# Mutations in an antibody Fv against YbcJ

The target was the putative RNA-binding protein YbcJ from Escherichia coli.

Target sequence: MATFSLGKHPHVELCDLLKLEGWSESGAQAKIAIAEGQVKVDGAVETRKRCKIVAGQTVSFAGHSVQVVA

Starting Fv, numbered sequentially along each chain: VH: EVQLVQSGAEVKKPGSSVKVSCKASGGIFSNFDFSWVRQAPGQGLEWMGVIILRYDRTNYAQKFQGRVTITADESTSTAYMELSSLRSEDTAVYYCARSGEDSDSLYGIAYWGQGTLVTVSS VL: NFMLTQPHSVSESPGKTVTISCTRSSGDMGRSYVQWYQQRPGSAPTTVIYDKSKRLSGVPDRFSGSIDSSSNSASLTISGLKTEDEADYYCQSVDRSLKEGVFGGGTKLTVL

The predicted pose of the binder on its target:
């Protein structure tokens, strides 16, 4: 499974993760995808655009997935 | 005001490495992305890679994977690009570039350094 | 992955309008953010257009960016052409699967 490192931050916002992984081409497009229920966090649909994602969580969208790590 | 000031020109032998610095001012250093772009004499712009400081991430163009390392030092507000195993075709001007404050695009560039000429000759 | 293709050169007279195209070989340009950079001879590039059509602060409003989905291309349009606009122009987008920036080959604009 691919990983997303938080670096020195305690979390990443869900919309930023989608953009940084290249799963969406902009923050605005990421927010639309989340609001429309296309994104899952730990297997459950998440619609909060700026949901804080922490180490140990898994995010999936459009056939892609990453585990968030410290 | 935003300034990106790069280290001076270098002459290198094939097989060696070069490390170019880029000292940034204007804004909070760790909030921005820093891209490295090179331009061989008479040629176009070539994207090398990016460091995304907010999340401690780097991405490299496949062409340079394994030869390029992009780093940063927050205490000195300086980004670095190191290219190893130099060949004559690596002779180019190397630019650092910084993201804008309000851009929504991935890897967009708003500000450019002055460039650093690296000449690789035997 | 994909390529961005620009004409090698374009020319036009002062006061006229020129359009520089940037055509994407695969994928959808209509869903892409495109940046445009200007490079005068002997100088570092500067940013003209970001996020498709936004001008960087200080760029004259005679510079504009647009997307044409039918031709899968982006365009930089310069109206009221001035001799100082003579430069190389590069478009840039992103290959999201490779997480790489992609530049077009550049267009030399000559103002005659």
């Amino acid at each position: 499974m691919a990983t997303f490192s938080l670096g020195k931050h305690p979390h990443v916002e869900l919309c930023d993760l989608l953009k940084l992984e290249g799963w969406s081409e902009s923050g605005a497009q990421a927010k639309i995808a989340i609001a429309e229920g296309q994104v899952k966090v730990d297997g459950a649909v998440e619609t909060r655009k700026r949901c804080k994602i922490v180490a140990g969580q898994t995010v999936s969208f459009a056939g892609h997935s990453v585990q968030v790590v410290a | 005001e935003v300034q990106l000031v790069q280290s001076g020109a270098e002459v290198k032998k094939p097989g060696s490495s070069v490390k170019v610095s880029c000292k940034a001012s204007g804004g909070i250093f760790s909030n921005f992305d820093f891209s490295w772009v090179r331009q061989a004499p008479g040629q176009g712009l070539e994207w090398m890679g990016v460091i995304i400081l907010r999340y401690d991430r780097t991405n490299y163009a496949q062409k340079f994977q394994g030869r390029v390392t992009i780093t940063a030092d927050e205490s000195t507000s300086t980004a670095y690009m190191e290219l190893s195993s130099l060949r004559s075709e690596d002779t180019a001007v190397y630019y650092c570039a910084r993201s804008g404050e309000d851009s929504d695009s991935l890897y967009g560039i708003a500000y450019w350094g002055q460039g650093t000429l690296v000449t690789v000759s035997s | 992955n994909f390529m961005l293709t620009q004409p090698h050169s374009v020319s036009e007279s002062p006061g006229k309008t020129v359009t520089i195209s940037c055509t994407r070989s695969s994928g959808d340009m209509g869903r892409s953010y495109v940046q445009w950079y200007q490079q005068r001879p002997g100088s570092a590039p500067t940013t003209v257009i970001y996020d498709k059509s936004k001008r960087l602060s200080g760029v004259p409003d005679r510079f504009s960016g647009s997307i044409d989905s039918s031709s899968n291309s982006a365009s930089l349009t310069i109206s009221g052409l001035k001799t100082e606009d003579e430069a190389d122009y590069y478009c840039q987008s992103v290959d999201r699967s490779l997480k790489e920036g992609v530049f077009g080959g550049g267009t030399k604009l000559t103002v005659l």

All structures and binding effects described here were predicted by computation, and none was measured.

## Heavy L106Y + light R31Y

In the starting design, the first incumbent, heavy L106 rested against target K19 and light R31 grazed target E25. Carrying heavy L106Y + light R31Y, the binder was about unchanged in predicted binding.

Heavy Y106 reached target L20 as well as K19, and the backbone of light Y31 hydrogen-bonded to target Q29. Losses elsewhere, including the salt bridge from heavy R57 to target E21, may have offset these gains.

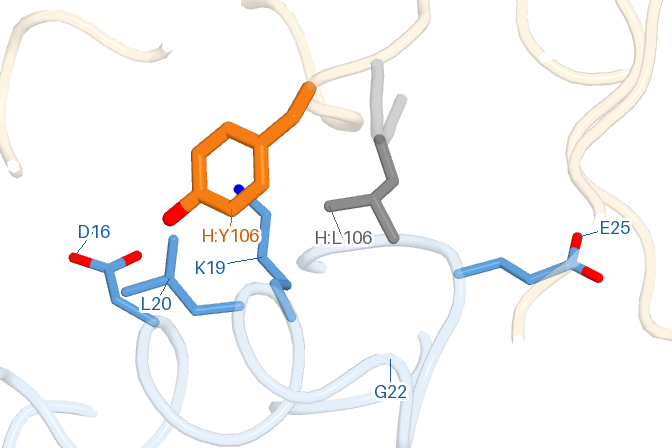
Heavy L106Y beside target K19 and L20, with the old side chain gray, the new one orange and target residues blue. Each close-up shows one of several predicted models, with close polar atoms joined by dashes; the description keeps to bonds found in a majority of the models.

## Heavy R54H + light S32G + light R96S

The backbone of heavy R54 bonded to target H9, and light S32 brushed target E25. Light R96 lay along target G22 and E25 and bonded to the backbone of G22 and W23. Our model suggested that the three mutations together had little effect on recognition, and the incumbent stayed.

Heavy H54 added side-chain contact with target H9, and the backbone of light G32 bonded to target E25. Light S96 held target G22 but released W23, so gains and losses plausibly balanced.

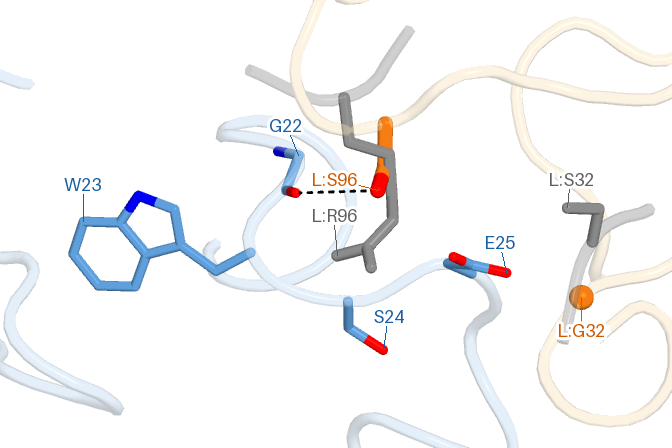
Light R96S + light S32G with target G22, W23, S24 and E25.

## Light R31K

The light R31K variant replaced an arginine that only skimmed target E25. It was predicted to be neither a stronger nor a weaker binder than the incumbent and was not kept.

The lysine made glancing contact with target E25 and Q29. Preserving the charge at such a peripheral position probably changed little.

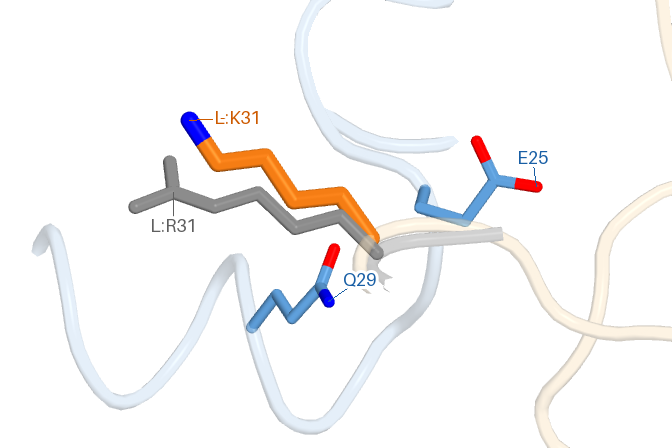
Light R31K near target E25 and Q29.

## Heavy R54Y

Heavy R54 engaged target H9 through its own backbone. With heavy R54Y, the binder was likely on par with the incumbent, which remained in place.

The tyrosine retained that bond and leaned against target H9, while heavy D56 lost its bond to the backbone of target K8. An aromatic ring here apparently offered no net benefit.

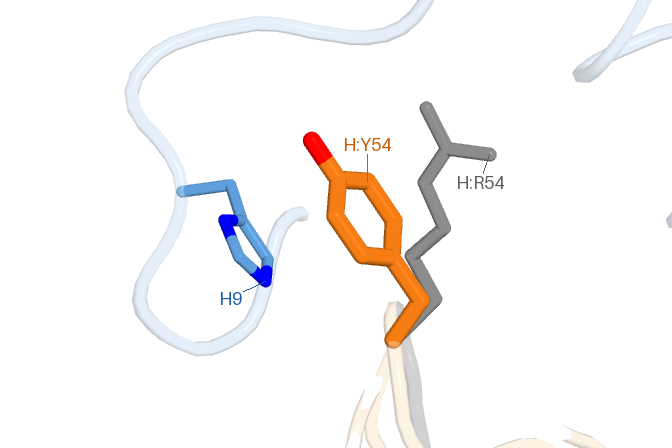
Heavy R54Y beside target H9.

## Light S32T

Light S32T added a methyl group to a residue in marginal contact with target E25. Predicted affinity was maintained, and the mutation was not carried forward.

The threonine bonded to target E25 through its backbone, as glycine had. That bond seemed to need no particular side chain.

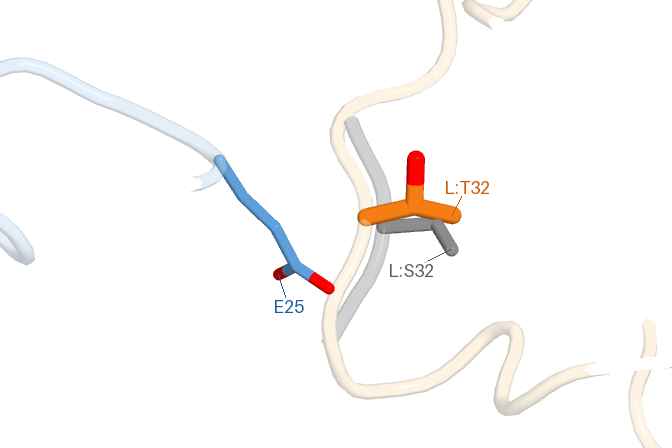
Light S32T beside target E25.

## Heavy R57K + light R31K + light Y33L

Heavy R57 lay against target F4 and formed a salt bridge with E21. Light R31 grazed target E25, and light Y33 rested on target S26. Carrying all three mutations, the binder was improved in predicted binding and became the incumbent.

Heavy K57 stayed against target F4 but exchanged the salt bridge for a hydrogen bond to the backbone of S5. Light K31 and L33 made much the same contacts as their predecessors. Because light R31K had been neutral alone, the other two mutations were likelier contributors, though neither was isolated.

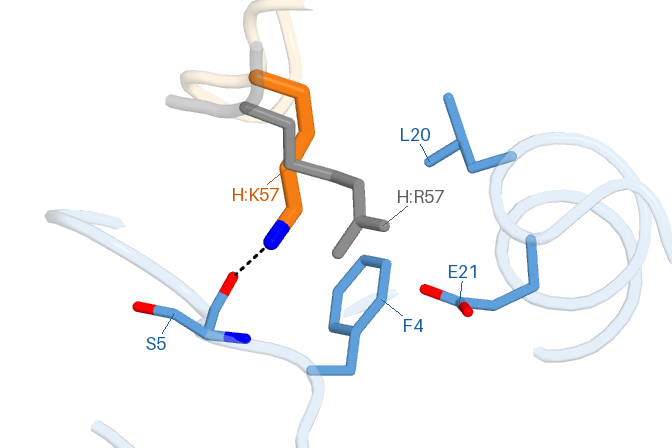
Heavy R57K among target F4, S5, L20 and E21.

## Heavy D56Q

In the new incumbent, heavy D56 sat against target K8 and hydrogen-bonded to its backbone and to H9. Our model suggested that heavy D56Q hindered recognition of the target, and it was dropped.

Glutamine only skimmed those residues, and the salt bridge from heavy E74 to target K8 also disappeared. The short, charged aspartate probably fitted the target loop around H9 better than a longer, neutral amide.

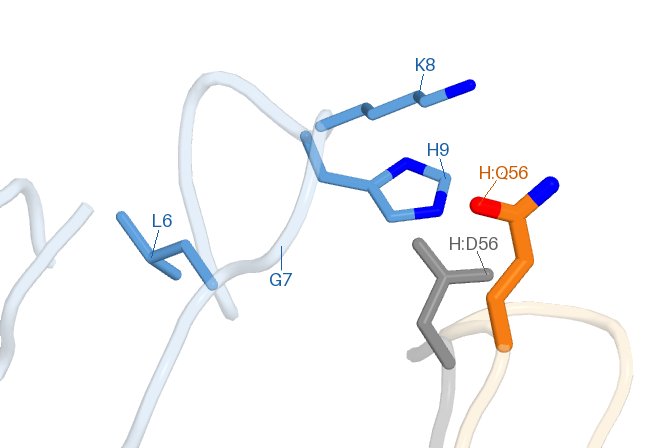
Heavy D56Q beside target L6, G7, K8 and H9.

## Heavy D104T + heavy L106D + light R96K

Heavy D104 bonded to target K19, S26 and the backbone of G27 and A28, while heavy L106 leaned on target K19. Light R96 spanned target G22 to E25, with a salt bridge to the latter. The triple variant was predicted to be a far weaker binder than the incumbent.

Heavy T104 retained only its backbone bond to target K19, heavy D106 had no lasting contact, and light K96 lacked the arginine's hydrogen bonds and salt bridge. Aspartate suits the exposed backbone amides at the start of a helix, as at target G27 and A28. Losing that cap may have mattered, but the three effects could not be separated.

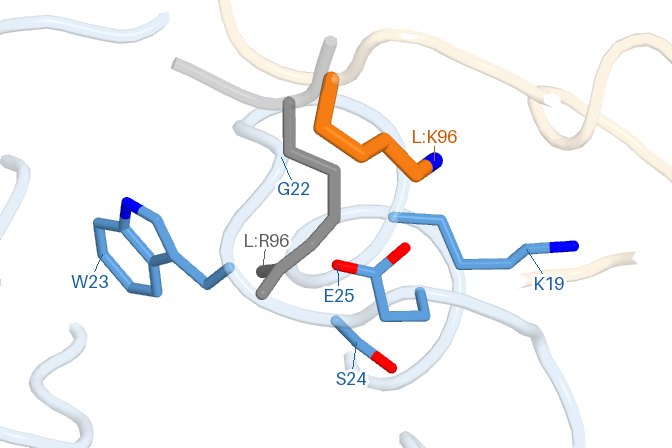
Light R96K with target K19, G22, W23, S24 and E25.

## Heavy R54K

Heavy R54 still made its backbone bond to target H9. With heavy R54K, the design was likely a slightly better binder, and it became the incumbent.

The lysine formed a salt bridge with target D16, while heavy D56 and E74 lost contacts with target K8. Lysine's fit beside the acidic helix residue may have narrowly outweighed those losses, which suggested that target K8 was dispensable.

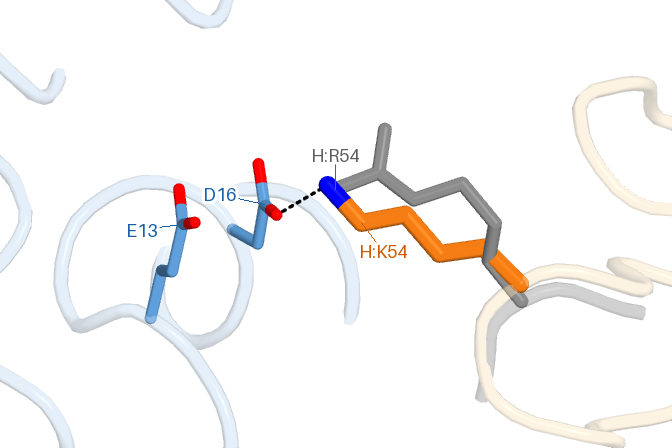
Heavy R54K near target E13 and D16.

## Heavy D104N + light K31S + light R96N

Heavy D104 capped the target helix at G27 and A28, light K31 brushed target E25 and Q29, and light R96 held the target loop from G22 to E25. With these three mutations, computed affinity worsened greatly, and the incumbent stood.

Heavy N104 bonded to target G27 and target K31 but no longer to A28. Light S31 settled against target E25 and Q29. Light N96 found hydrogen bonds at target S24 and E25 but lost the salt bridge, and light K99 lost its own to target E21. Neutral polar contacts apparently could not replace the charged ones in this combination.

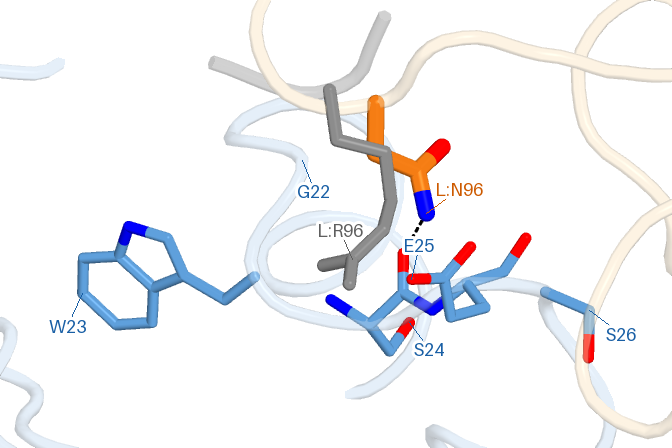
Light R96N along the target loop from G22 to S26.

## Heavy D104I + light K31H + light S32R

Heavy D104 was hydrogen-bonded to target K19, S26, G27 and A28, whereas light K31 and S32 sat at the fringe near target E25. Carrying these mutations, the binder was impaired in predicted binding relative to the incumbent.

Heavy I104 made only faint contacts, light H31 grazed target G22, and light R32 found no stable partner. An isoleucine side chain cannot accept hydrogen bonds, a plausible cause, although the light mutations may have contributed.

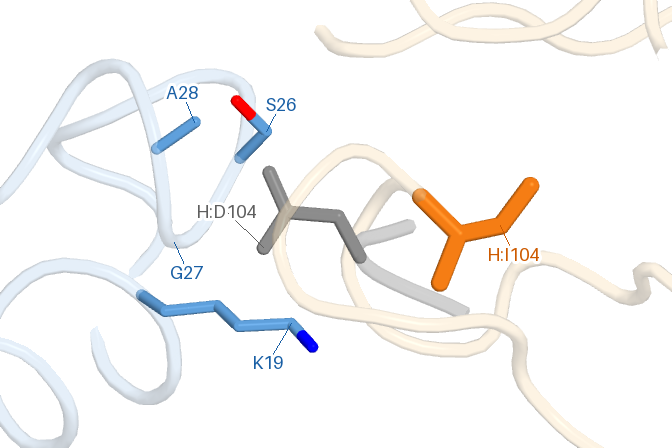
Heavy D104I with target K19, S26, G27 and A28.

## Heavy K54R + heavy Y55L + heavy K57Y

Heavy K54 paired with target D16, and heavy Y55 covered target V12, D16 and L20 while bonding to D16. Heavy K57 engaged target F4 and S5. Our model suggested that the combined mutations hindered recognition, so none was kept.

Heavy R54 preserved the salt bridge, but heavy L55 lost target V12 and the bond to D16. Heavy Y57 shifted to target L20, which heavy I52 no longer contacted. Losing the tyrosine hydroxyl and the hold on the target's first strand could explain the decline.

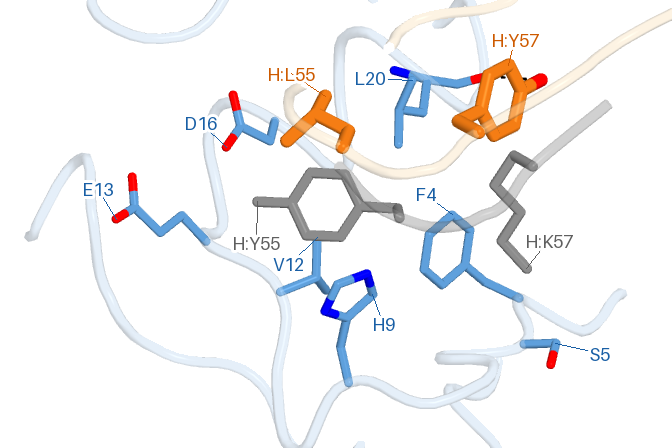
Heavy Y55L + heavy K57Y with target F4, S5, V12, D16 and L20.

## Light E100Q

The light E100Q variant removed a charge from a residue with no persistent target contact. It was modelled as neither stronger nor weaker than the incumbent and was set aside.

Glutamine also stayed clear of the target, so this charge probably mattered little.

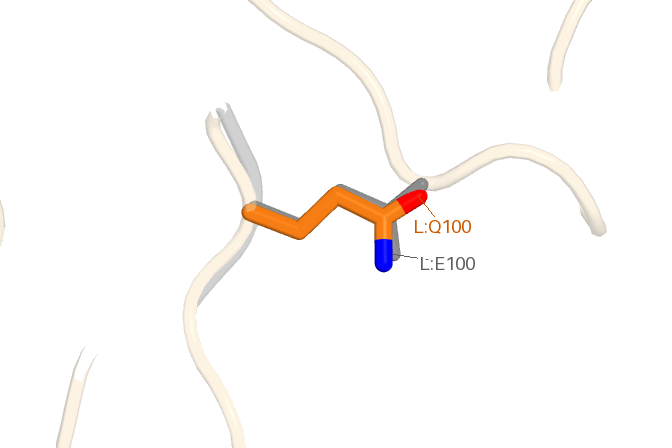
Light E100Q, with no target residue near enough to show.

## Light S32K

Light S32 lay just within reach of target E25. With light S32K, the binder was likely on par with the incumbent, which was retained.

The lysine rested against target E25 and formed a salt bridge with it. Light R96 already paired with that glutamate, and another ion pair may scarcely have repaid the cost of shedding water.

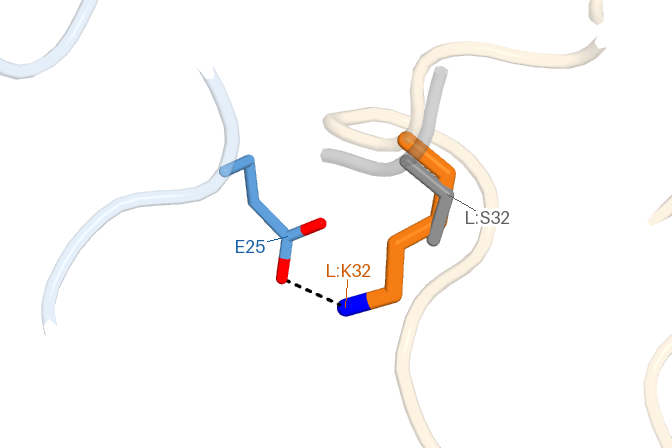
Light S32K beside target E25.

## Heavy K54H + heavy L106K + light S32K

Heavy K54 bridged to target D16, heavy L106 leaned on target K19, and light S32 skimmed target E25. The triple mutant was expected to bind far less avidly than the incumbent.

No reliable binding arrangement emerged, so contacts could not explain the result. Light S32K had been neutral alone, which cast suspicion on the heavy mutations. Repulsion between heavy K106 and target K19 was one possibility.

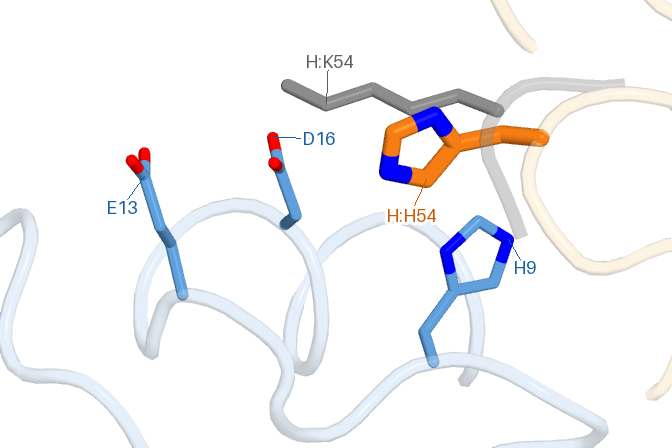
Heavy K54H with target H9, E13 and D16.

## Heavy I109A

Heavy I109A shortened a side chain that had no regular contact with the target. Predicted affinity was maintained, and the incumbent stayed.

Alanine likewise remained off the interface. Heavy D104 gained a salt bridge to target K19 while light R96 lost its bond to target W23, indirect changes that may have cancelled.

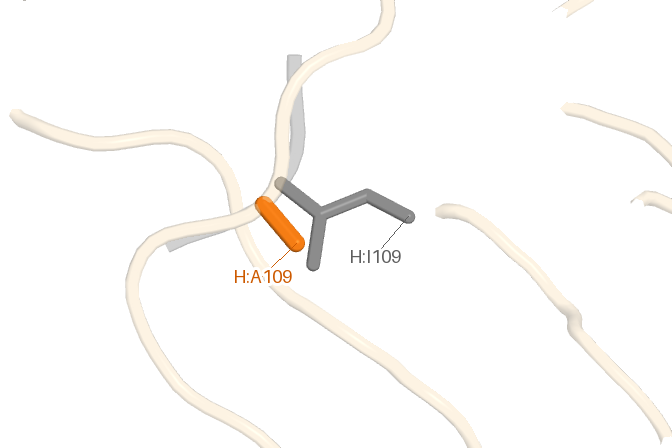
Heavy I109A, with no target residue within drawing range.

## Heavy I52Q + heavy T58I

Heavy I52 rested on target L20, and heavy T58 had no lasting target contact. Carrying heavy I52Q + heavy T58I, the binder was improved in modelled binding and became the incumbent.

Heavy Q52 still met target L20, and heavy I58 stayed off the target. Nearby, heavy D56 gained a bond to target H9 and heavy K57 reached target L20. Heavy D104 traded its bond to target S26 for a backbone bond with G27. The pair may have reseated the second heavy-chain binding loop, but neither mutation was tested alone.

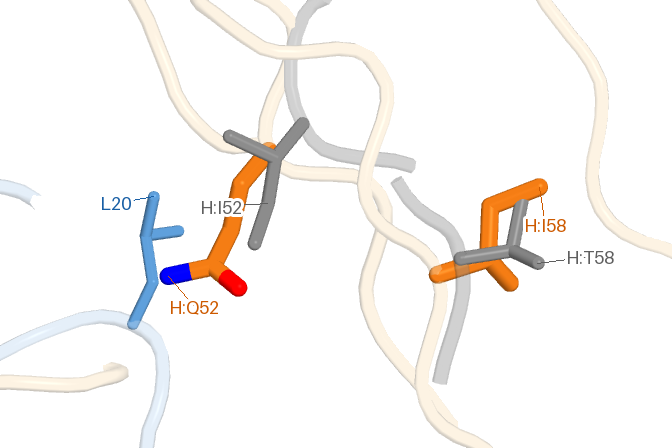
Heavy I52Q + heavy T58I with target L20.

## Heavy F34Y + heavy K54R + light K52R

Of the three original residues, only heavy K54 consistently touched the target, at D16. Our model suggested that these mutations together hindered recognition, and they were discarded.

Heavy R54 bridged to target E13 and D16 and bonded to H9, while the other two positions remained out of contact. Heavy D104 and light R96, however, lost bonds to the backbone of target G27 and G22, respectively. Gains on one side of the site may have come at a greater cost on the other.

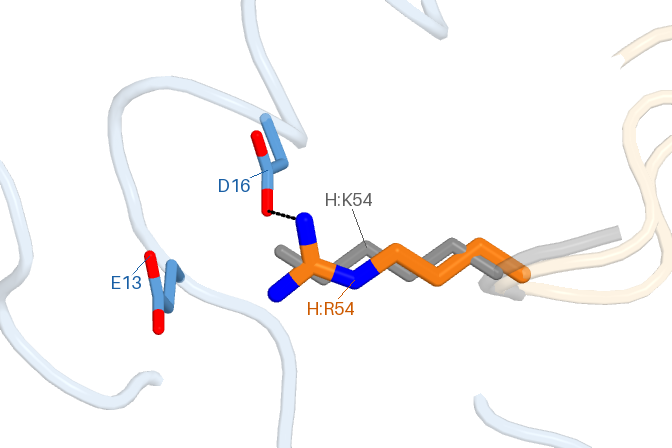
Heavy K54R near target E13 and D16.

## Light V94A

The light V94A variant trimmed a valine that only grazed target E25. It was predicted to be the stronger binder and replaced the incumbent.

Alanine touched target E25 just as lightly, so the contacts did not explain the gain. The smaller side chain may have eased the positioning of the loop bearing light R96.

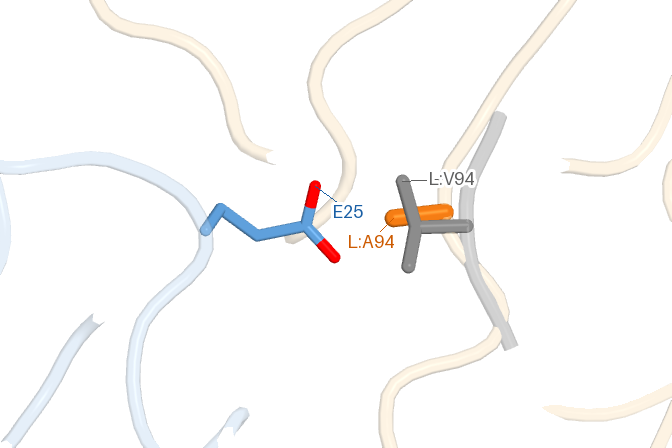
Light V94A near target E25.

## The resulting design

The light V94A variant was the best overall, with predicted binding far better than that of the starting design. It carried heavy I52Q + R54K + R57K + T58I and light R31K + Y33L + V94A.

Final sequence: VH: EVQLVQSGAEVKKPGSSVKVSCKASGGIFSNFDFSWVRQAPGQGLEWMGVIQLKYDKINYAQKFQGRVTITADESTSTAYMELSSLRSEDTAVYYCARSGEDSDSLYGIAYWGQGTLVTVSS VL: NFMLTQPHSVSESPGKTVTISCTRSSGDMGKSLVQWYQQRPGSAPTTVIYDKSKRLSGVPDRFSGSIDSSSNSASLTISGLKTEDEADYYCQSADRSLKEGVFGGGTKLTVL

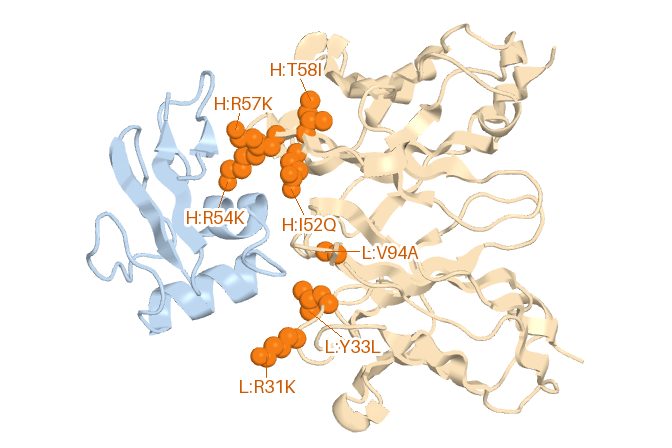
The whole final complex, with the target pale blue, the binder pale orange and side chains that differ from the start as orange spheres.

## What YbcJ wanted from a binder

Along the target helix bearing D16, K19 and L20, the predictions favored lysine at heavy 54 for its salt bridge, tyrosine at heavy 55 for its ring and hydroxyl, and a nonpolar or aromatic side chain at heavy 106. Nearby, they favored aspartate at heavy 56 for target H9 and lysine at heavy 57 for target F4 and S5. Heavy Q52, introduced with I58, lay against target L20.

From target E21 to A28, they favored aspartate at heavy 104 to cap the helix, arginine at light 96 along the loop backbone and lysine at light 99 opposite target E21, with a small alanine at light 94. Serine at light 96 was tolerated in one combination.

The predictions argued against glutamine at heavy 56 and, on the evidence of combined mutations only, against replacing heavy D104, placing a charge at heavy 106 or changing heavy Y55 and K57 together. Extra contacts from light 31 and 32 brought no evident predicted gain.